How does a binder grip a surface where charged groups, aromatic rings and exposed backbone lie side by side? Nonpolar atoms benefit from being covered, while polar ones need new partners for the water they lose. This is the problem posed by a site on the putative Se/S carrier protein-like domain-containing protein from Eubacteriales.

Target sequence: MDCLAVYDSGNYTIKMCRHFEKKGYAFEVISLPCKIAHTGCSYCLKFPEEYKDMVVAESKAMNYPVRYLYRVVKGHLKNTYEKIPL

The binder is a nanobody, which starts as: DVQLVESGGGLVQAGGSLRLSCAASGFNLRYYQMYWGRQAPGKGREWVSGIRSYAGNLYYADSVKGRFTISRDNAKNTLYLQMNNLKPEDTALYYCARPDVQVPGSYYWGQGTQVTVSS

Co-folded model of the target and the binder:
């Protein structure tokens, strides 16, 4: 399953994506799905769930803490999103 | 277990084309940087091409720019290298590589596929 990490800003999302790229990952920056967006244009980091503890810990260590974490639940017609407590 | 298996090499005349494939297993290829490298007889290994980010920050060695194209099919978990206008100096063992994210500077390698370009 995939996870979405939501940060306080798109700039933080891009910085964390770049951080993981330096380690050899190629995680995604995507638009936050409308079902979980609170305001207009927001971005989030998409990555495999097996890396969720690493993403949360390293984001905090870099002073860009993850604000919200979701699991992407694949559906037949549409995805749903389960909030994961931090 | 991480595995990379290259295929598609062979003997081709100068000016010809080949498409190499790298079948990945044990990981989701789309979440890692992926590279092609090569090693000619009696020479060191060199990087040929890479996909450095999900958005497709692509790398090409100067010697192959305009002739080689890296791509991937995430649904098939497969990396490709399209090689056009091949030259004898392209003769090498070609291998795909993925960074070892736990050991900086280290890579998982495939066994390689031989490309031989005759004049």
């Amino acid at each position: 399953m995939d996870c979405l990490a939501v940060y306080d800003s798109g700039n933080y999302t891009i910085k964390m994506c770049r951080h993981f790229e330096k380690k050899g990952y190629a995680f995604e920056v995507i638009s936050l799905p409308c079902k979980i967006a609170h305001t207009g244009c927001s971005y989030c980091l998409k990555f495999p769930e097996e890396y969720k503890d690493m993403v949360v810990a390293e984001s905090k260590a870099m002073n860009y803490p993850v604000r919200y974490l979701y699991r992407v639940v694949k559906g037949h017609l549409k995805n749903t999103y389960e909030k994961i407590p931090l | 277990d991480v595995q990379l298996v290259e295929s598609g090499g062979g003997l081709v005349q100068a000016g010809g084309s080949l498409r190499l494939s790298c079948a990945a297993s044990g990981f989701n290829l789309r979440y890692y940087q992926m590279y092609w490298g090569r090693q000619a007889p009696g020479k060191g290994r060199e990087w040929v091409s890479g996909i450095r980010s999900y958005a497709g920050n692509l790398y090409y060695a100067d010697s192959v720019k305009g002739r080689f194209t890296i791509s991937r099919d995430n649904a098939k978990n497969t990396l490709y290298l399209q090689m056009n206008n091949l030259k004898p100096e392209d003769t090498a063992l070609y291998y795909c590589a993925r960074p070892d994210v736990q050991v900086p500077g280290s890579y998982y390698w495939g066994q390689g596929t031989q490309v031989t370009v005759s004049s």

Numbering is sequential along each chain and follows no antibody scheme. Every structure and every effect on binding here comes from a model's prediction of the interface, and none is measured.

At the start, the binder's CDR1 loop pairs Arg30 with target Asp2, sets Tyr31 among target Phe27, Phe47 and Pro48, rests Tyr32 on target Tyr25, and hydrogen-bonds to the target backbone through Gln33. Tyr54 in CDR2 meets target Glu28, while Pro99 and Val101 in CDR3 cover target Gly24. Each step makes a mutation in the parent, the best design so far, and is judged against it.

What does V101S do in CDR3?

Result: It scores below the parent. Val101 lies against target Gly24 and Tyr25, whereas serine touches Lys23 and Tyr25. Elsewhere, binder Tyr31 loses contact with target Phe27, and binder Tyr54 loses its hydrogen bond to target Glu28. The smaller, polar side chain probably covers the target loop less well.

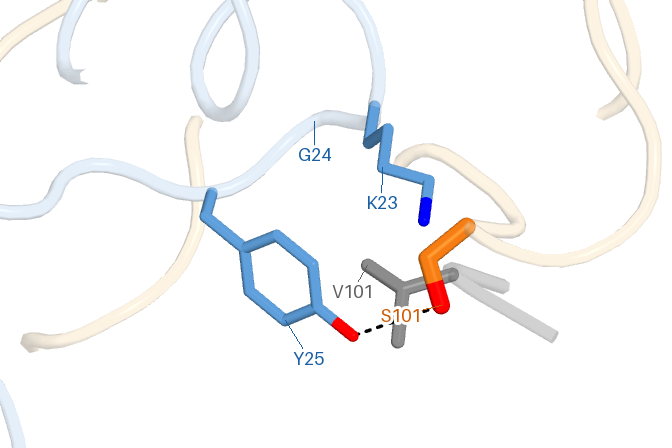
V101S beside target Lys23, Gly24 and Tyr25, with the old side chain in gray, the new one in orange and target residues in blue. Throughout, dashed lines are the polar contacts of just the one model drawn; the description keeps to bonds found in a majority of the models.

How does Y54D, an acid in place of a CDR2 ring, fare?

Result: The predicted loss is large. Tyr54 leans on target Glu28 and hydrogen-bonds to it, but the aspartate variant cannot be placed reliably on the target. Removing the ring and bringing a negative charge near a glutamate are both plausible costs.

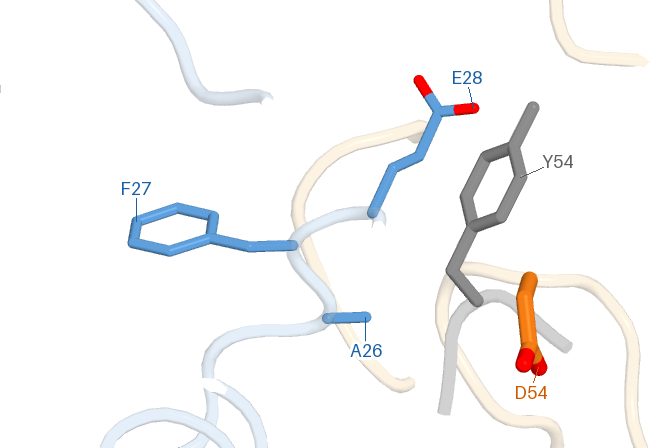
Y54D laid onto the parent's pose, near target Ala26, Phe27 and Glu28.

What happens when V101N puts an amide in CDR3?

Result: The variant ranks worse. Its modelled position is too uncertain to show what replaces valine's contacts with target Gly24 and Tyr25. As with serine, a polar group may be a poor substitute for valine's methyl groups.

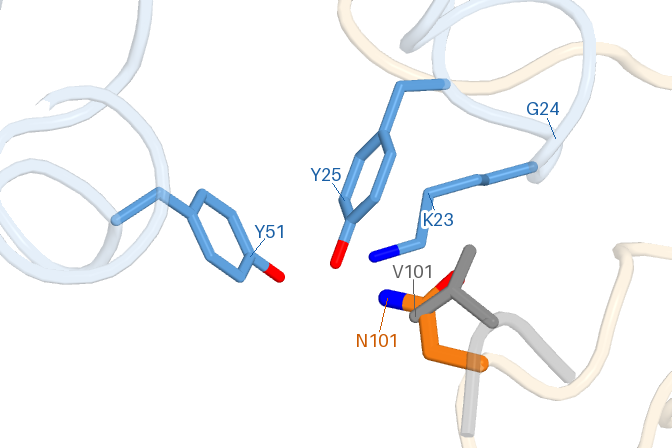
V101N superimposed on the parent's pose, with target Lys23, Gly24, Tyr25 and Tyr51.

How does the interface respond to Y31L in CDR1?

Result: This design is expected to be a much weaker binder. Tyr31 nestles against target Asp2, Phe27, Phe47 and Pro48, hydrogen-bonds to Asp2, and pairs its backbone with that of target Ala26. With leucine, no dependable arrangement emerges. Leucine is hydrophobic, but it probably lacks the reach and flat face needed to span this patch.

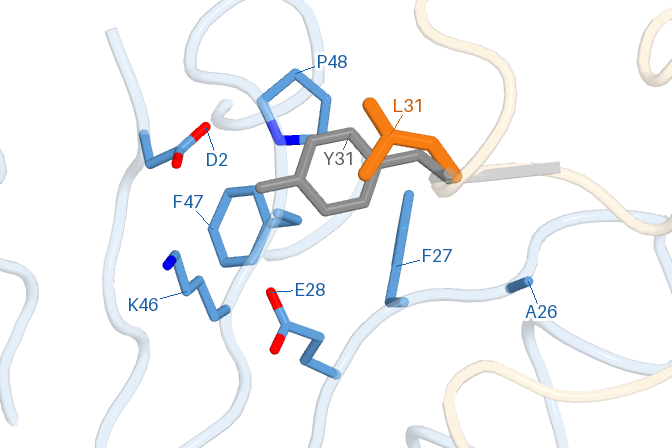
Y31L laid onto the parent's pose, among target residues including Asp2, Phe27, Phe47 and Pro48.

What follows from Q33R, which adds a positive charge to CDR1?

Result: It is a predicted loss. Gln33 hydrogen-bonds to the backbone of target Glu21 and sits against target Gly24, with which it also shares a backbone hydrogen bond. The arginine variant has no trustworthy placement. Its broad guanidinium group may fit poorly where the amide meets the target backbone.

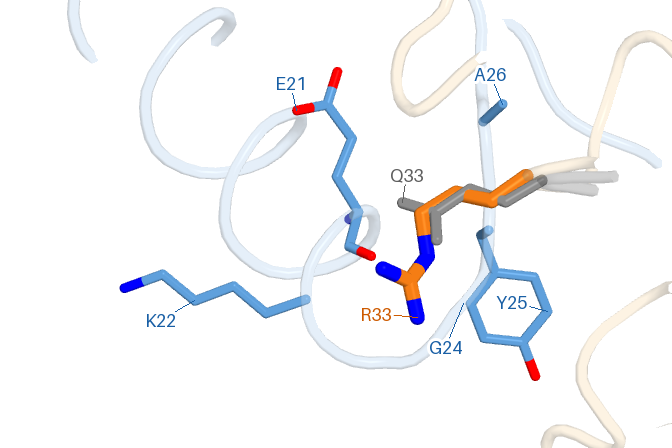
Q33R with target Glu21, Lys22, Gly24, Tyr25 and Ala26.

What is the effect of removing a CDR1 hydroxyl with Y32F?

Result: The variant scores above the parent, and Y32F is carried forward. Tyr32 rests on target Tyr25 and hydrogen-bonds to target Tyr51, while phenylalanine lies against both. That bond may have been worth little, since a hydroxyl must shed water to form it, and the plain ring keeps the nonpolar contact without this cost.

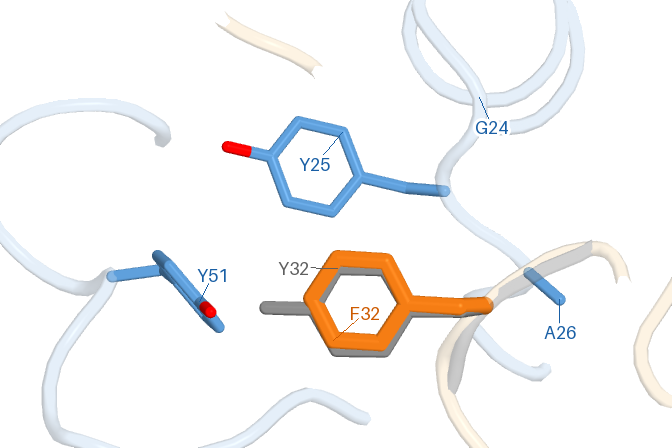
Y32F beside target Gly24, Tyr25, Ala26 and Tyr51.

On the Y32F parent, how does the longer side chain of V101M compare?

Result: It ranks far worse. Methionine touches target Gly24 and Tyr25 just as valine does, so the contacts do not explain the drop. One possibility is that compact, branched valine holds CDR3 in shape better than a flexible chain can.

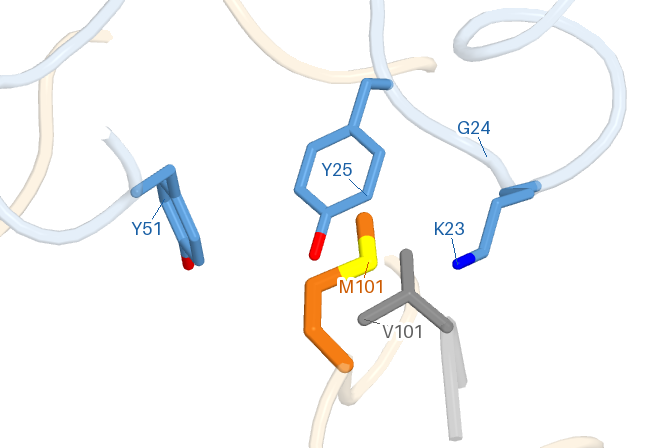
V101M near target Lys23, Gly24, Tyr25 and Tyr51.

What does Y54R do opposite target Glu28?

Result: The design is expected to be a weaker binder. Arginine stays against Glu28 and replaces tyrosine's hydrogen bond with a salt bridge. Water competes strongly for surface charges, and a long side chain is costly to immobilize, so the ion pair may not repay the loss of the ring.

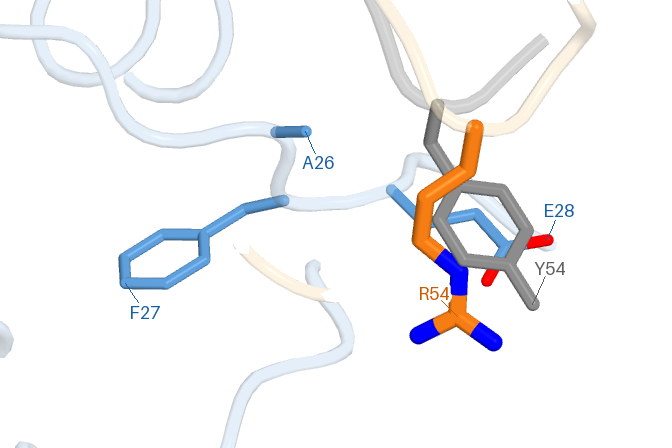
Y54R alongside target Ala26, Phe27 and Glu28.

How does lysine at the same position, Y54K, compare with the parent?

Result: It scores below the parent. Lysine touches target Glu28 but forms neither tyrosine's hydrogen bond nor a salt bridge. A nearby opposite charge seems insufficient to replace the aromatic side chain.

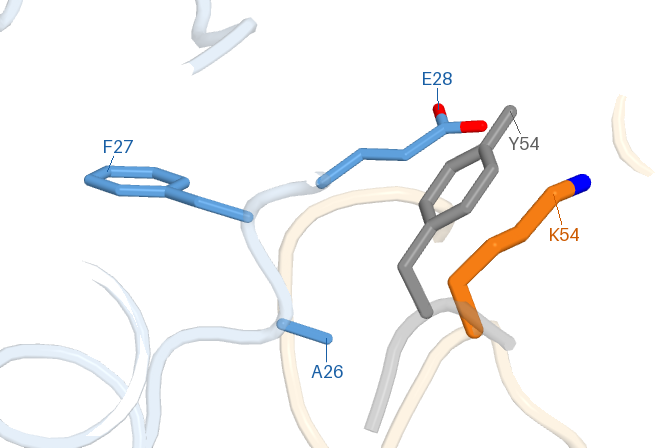
Y54K with target Ala26, Phe27 and Glu28.

What happens when Q33K places lysine in CDR1?

Result: The two designs rank about level, and the parent keeps Gln33. Lysine preserves the hydrogen bond to the backbone of target Glu21 and the contacts with target Gly24, and it also lies against Glu21. Its slender chain apparently delivers a hydrogen-bond donor much as glutamine does, with no evident benefit from the charge.

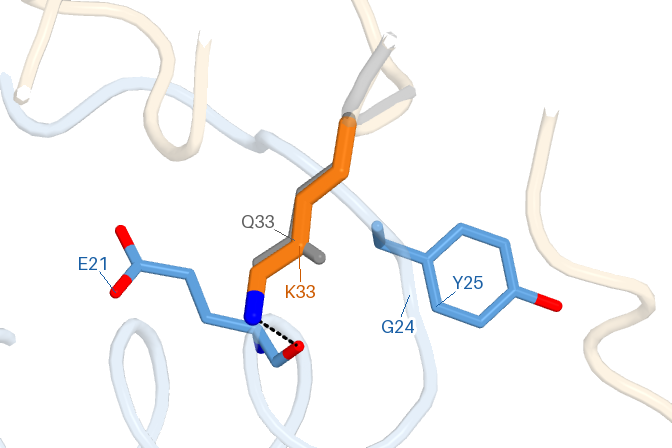
Q33K next to target Glu21, Gly24 and Tyr25.

With Phe32 now in the binder, how does V101N fare?

Result: Again there is a predicted loss. This time the contacts can be read: asparagine touches target Tyr25 and hydrogen-bonds to it, but gives up valine's contact with target Gly24. Close nonpolar coverage of this loop appears to matter more than an added polar bond.

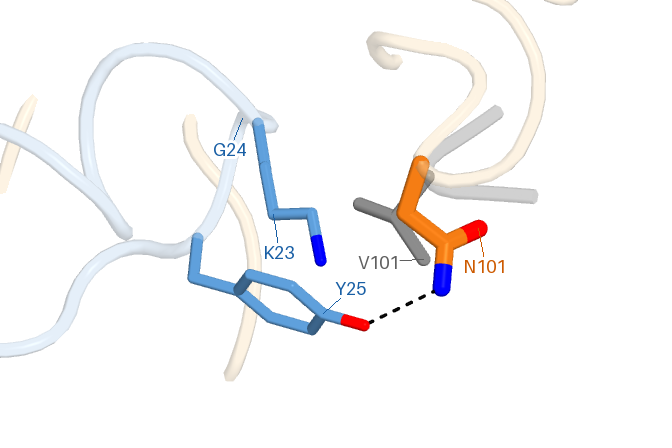
V101N beside target Lys23, Gly24 and Tyr25.

What does the branched side chain of Y31I do in CDR1?

Result: The variant scores far below the parent. In that parent, Tyr31 contacts target Asp2, Phe27 and Pro48 and hydrogen-bonds to Asp2 and the Ala26 backbone. The isoleucine variant cannot be positioned with confidence. Taken with leucine, this suggests that an aliphatic side chain of this size cannot stand in for the ring.

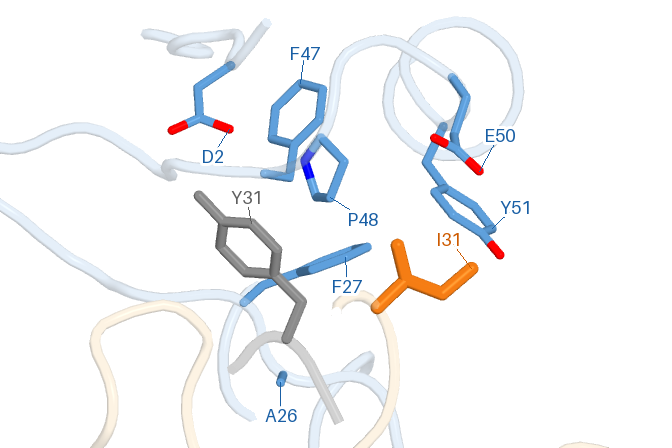
Y31I among target residues including Asp2, Phe27, Phe47 and Pro48.

How does Y54V, a small nonpolar replacement in CDR2, turn out?

Result: It ranks worse. Valine still touches target Glu28, but it cannot supply tyrosine's hydrogen bond and offers less surface. Either difference could contribute, and this step does not separate them.

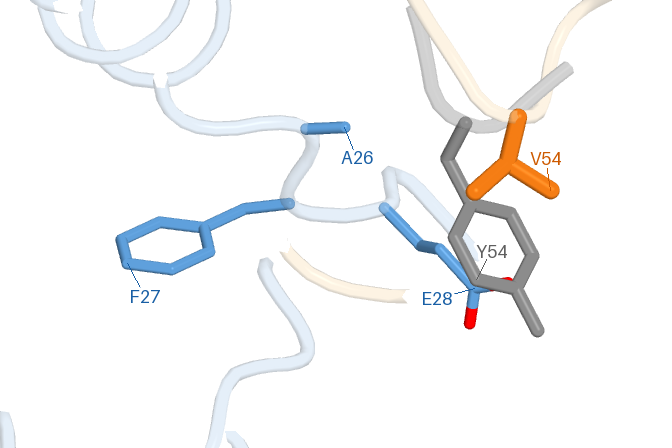
Y54V near target Ala26, Phe27 and Glu28.

What is the effect of A55R, one position along in CDR2?

Result: It brings a predicted gain, and A55R joins Y32F in the parent. Neither alanine nor arginine makes a consistent contact with the target, so no direct interaction accounts for this. In the new parent, however, binder Tyr54 lies against target Cys17, Phe27, Glu28 and Val29, without its earlier hydrogen bond. The mutation may act indirectly by changing how CDR2 sits.

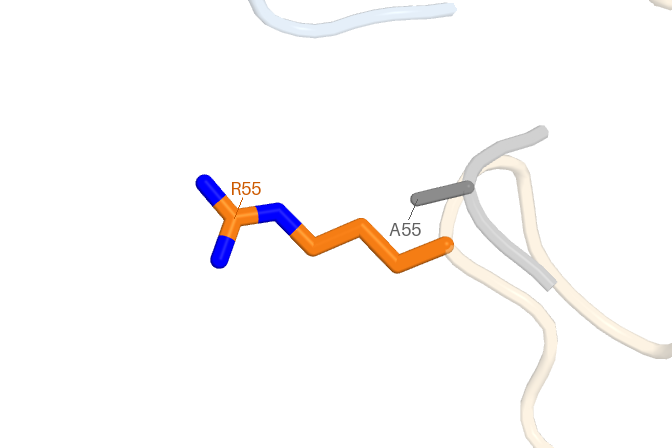
A55R, with no target residue close enough to be drawn.

With Arg55 next door in the binder, how does Y54R fare?

Result: Here the predicted loss is large. Arginine again forms a salt bridge with target Glu28, but it gives up tyrosine's contacts with target Cys17, Phe27 and Val29. Binder Tyr31 also stops packing against target Asp2 and Glu28. The ring at position 54 covers more of the target in this parent, which may be why replacing it costs more.

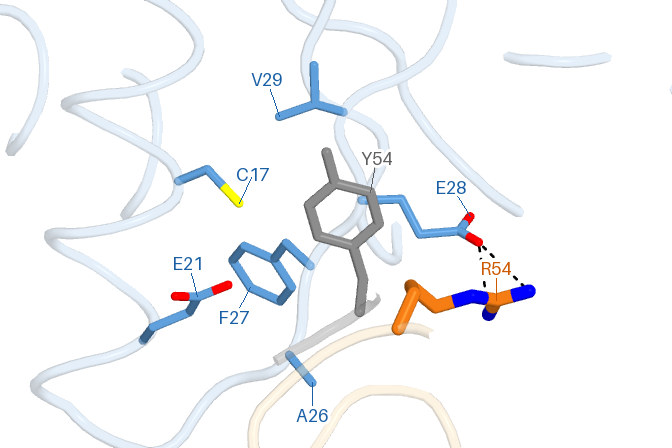
Y54R with target Cys17, Glu21, Ala26, Phe27, Glu28 and Val29.

What follows when Q33V shortens a CDR1 side chain?

Result: The design ranks far worse. Valine keeps the packing and backbone hydrogen bond with target Gly24 but loses the bond to the Glu21 backbone. Binder Arg52 and Ser53 pick up contacts with target Glu21, and Ser53 with target Ala26, while binder Tyr31 loses its packing against target Asp2, Phe27 and Glu28. Without a donor reaching from position 33, the binder seems to shift into a less favorable fit.

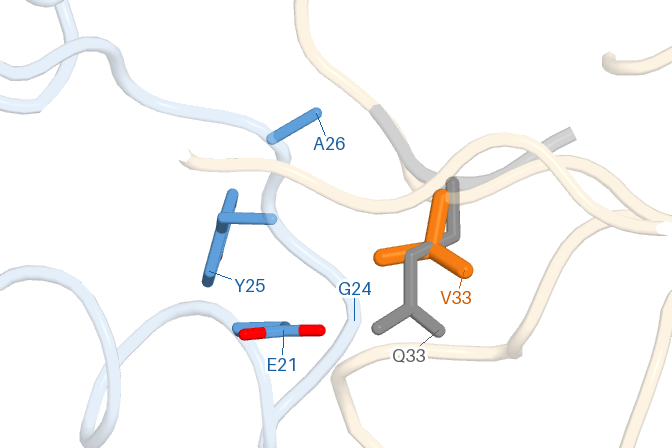
Q33V beside target Glu21, Gly24, Tyr25 and Ala26.

How does the interface respond to tryptophan in CDR1, Y31W?

Result: This variant is expected to be a stronger binder and becomes the parent. Tryptophan lies against the same target residues as the tyrosine it replaces (Asp2, Phe27, Glu28, Lys46, Phe47 and Pro48) and keeps the backbone bond with target Ala26. The hydrogen bond to Asp2 is lost. The larger ring system probably covers the patch more fully, outweighing that loss.

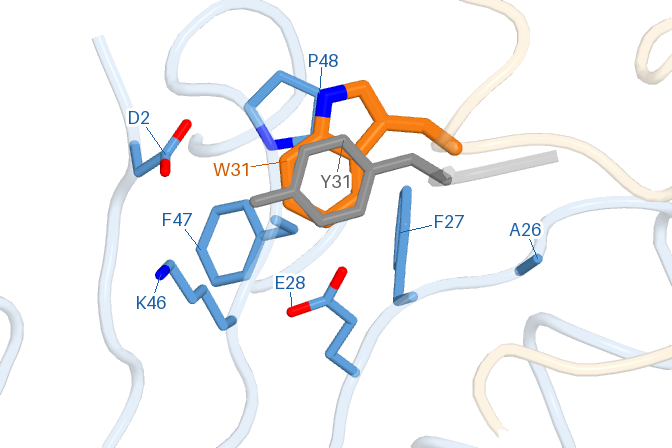
Y31W among target Asp2, Ala26, Phe27, Glu28, Lys46, Phe47 and Pro48.

What happens when R30I removes a positive charge from CDR1?

Result: It scores far below the parent. Arg30 now forms a salt bridge with target Glu28, although it also sits near the like charge of target Lys46. Isoleucine only grazes target Ala26. Binder Trp31 loses contact with target Asp2 and Glu28, and binder Tyr54 with target Cys17. The ion pair may help seat both rings, which would outweigh any repulsion from Lys46.

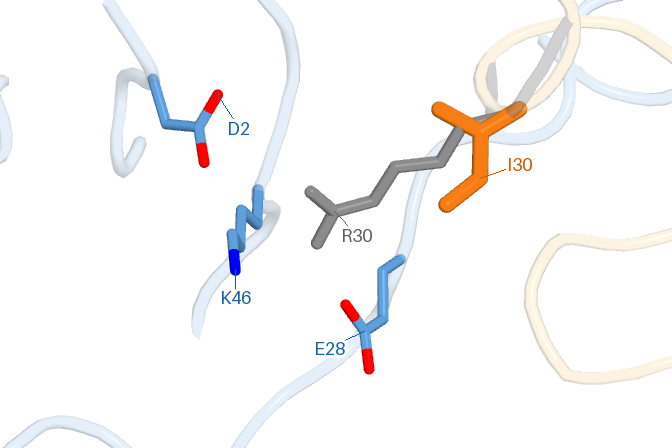
R30I near target Asp2, Glu28 and Lys46.

The best design overall is Y31W+Y32F+A55R. It ranks far better than the starting nanobody, and its interface is predicted with confidence.

Final sequence: DVQLVESGGGLVQAGGSLRLSCAASGFNLRWFQMYWGRQAPGKGREWVSGIRSYRGNLYYADSVKGRFTISRDNAKNTLYLQMNNLKPEDTALYYCARPDVQVPGSYYWGQGTQVTVSS

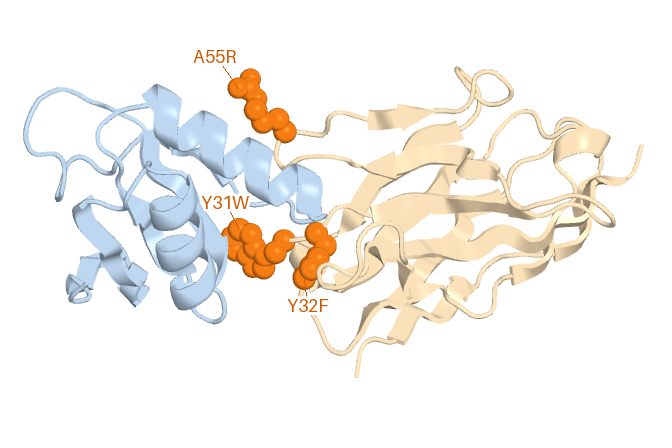
The whole final complex, with the target in pale blue, the binder in pale orange and the side chains of Y31W+Y32F+A55R as orange spheres.

The predictions favor a binder whose CDR1 carries most of the interface. Position 31 calls for a large aromatic side chain, with tryptophan the best of those tried, over target Phe27, Phe47 and Pro48. At position 32, phenylalanine is preferred to tyrosine against target Tyr25. Position 33 suits a slender hydrogen-bond donor, glutamine or lysine, that reaches the backbone of target Glu21, and position 30 suits an arginine paired with target Glu28.

In the other loops, they favor Tyr54 across target Cys17, Phe27, Glu28 and Val29, and compact Val101 on target Gly24 and Tyr25, with binder Pro99 alongside. Arginine is preferred to alanine at position 55, apparently for an indirect reason.

They disfavor aliphatic replacements for the rings at positions 31 and 54, either charge at 54, arginine or valine at 33, isoleucine at 30, and polar or longer side chains at 101. On this surface, a new salt bridge or hydrogen bond is not predicted to pay when it comes at the expense of a well-seated ring or a snug nonpolar contact.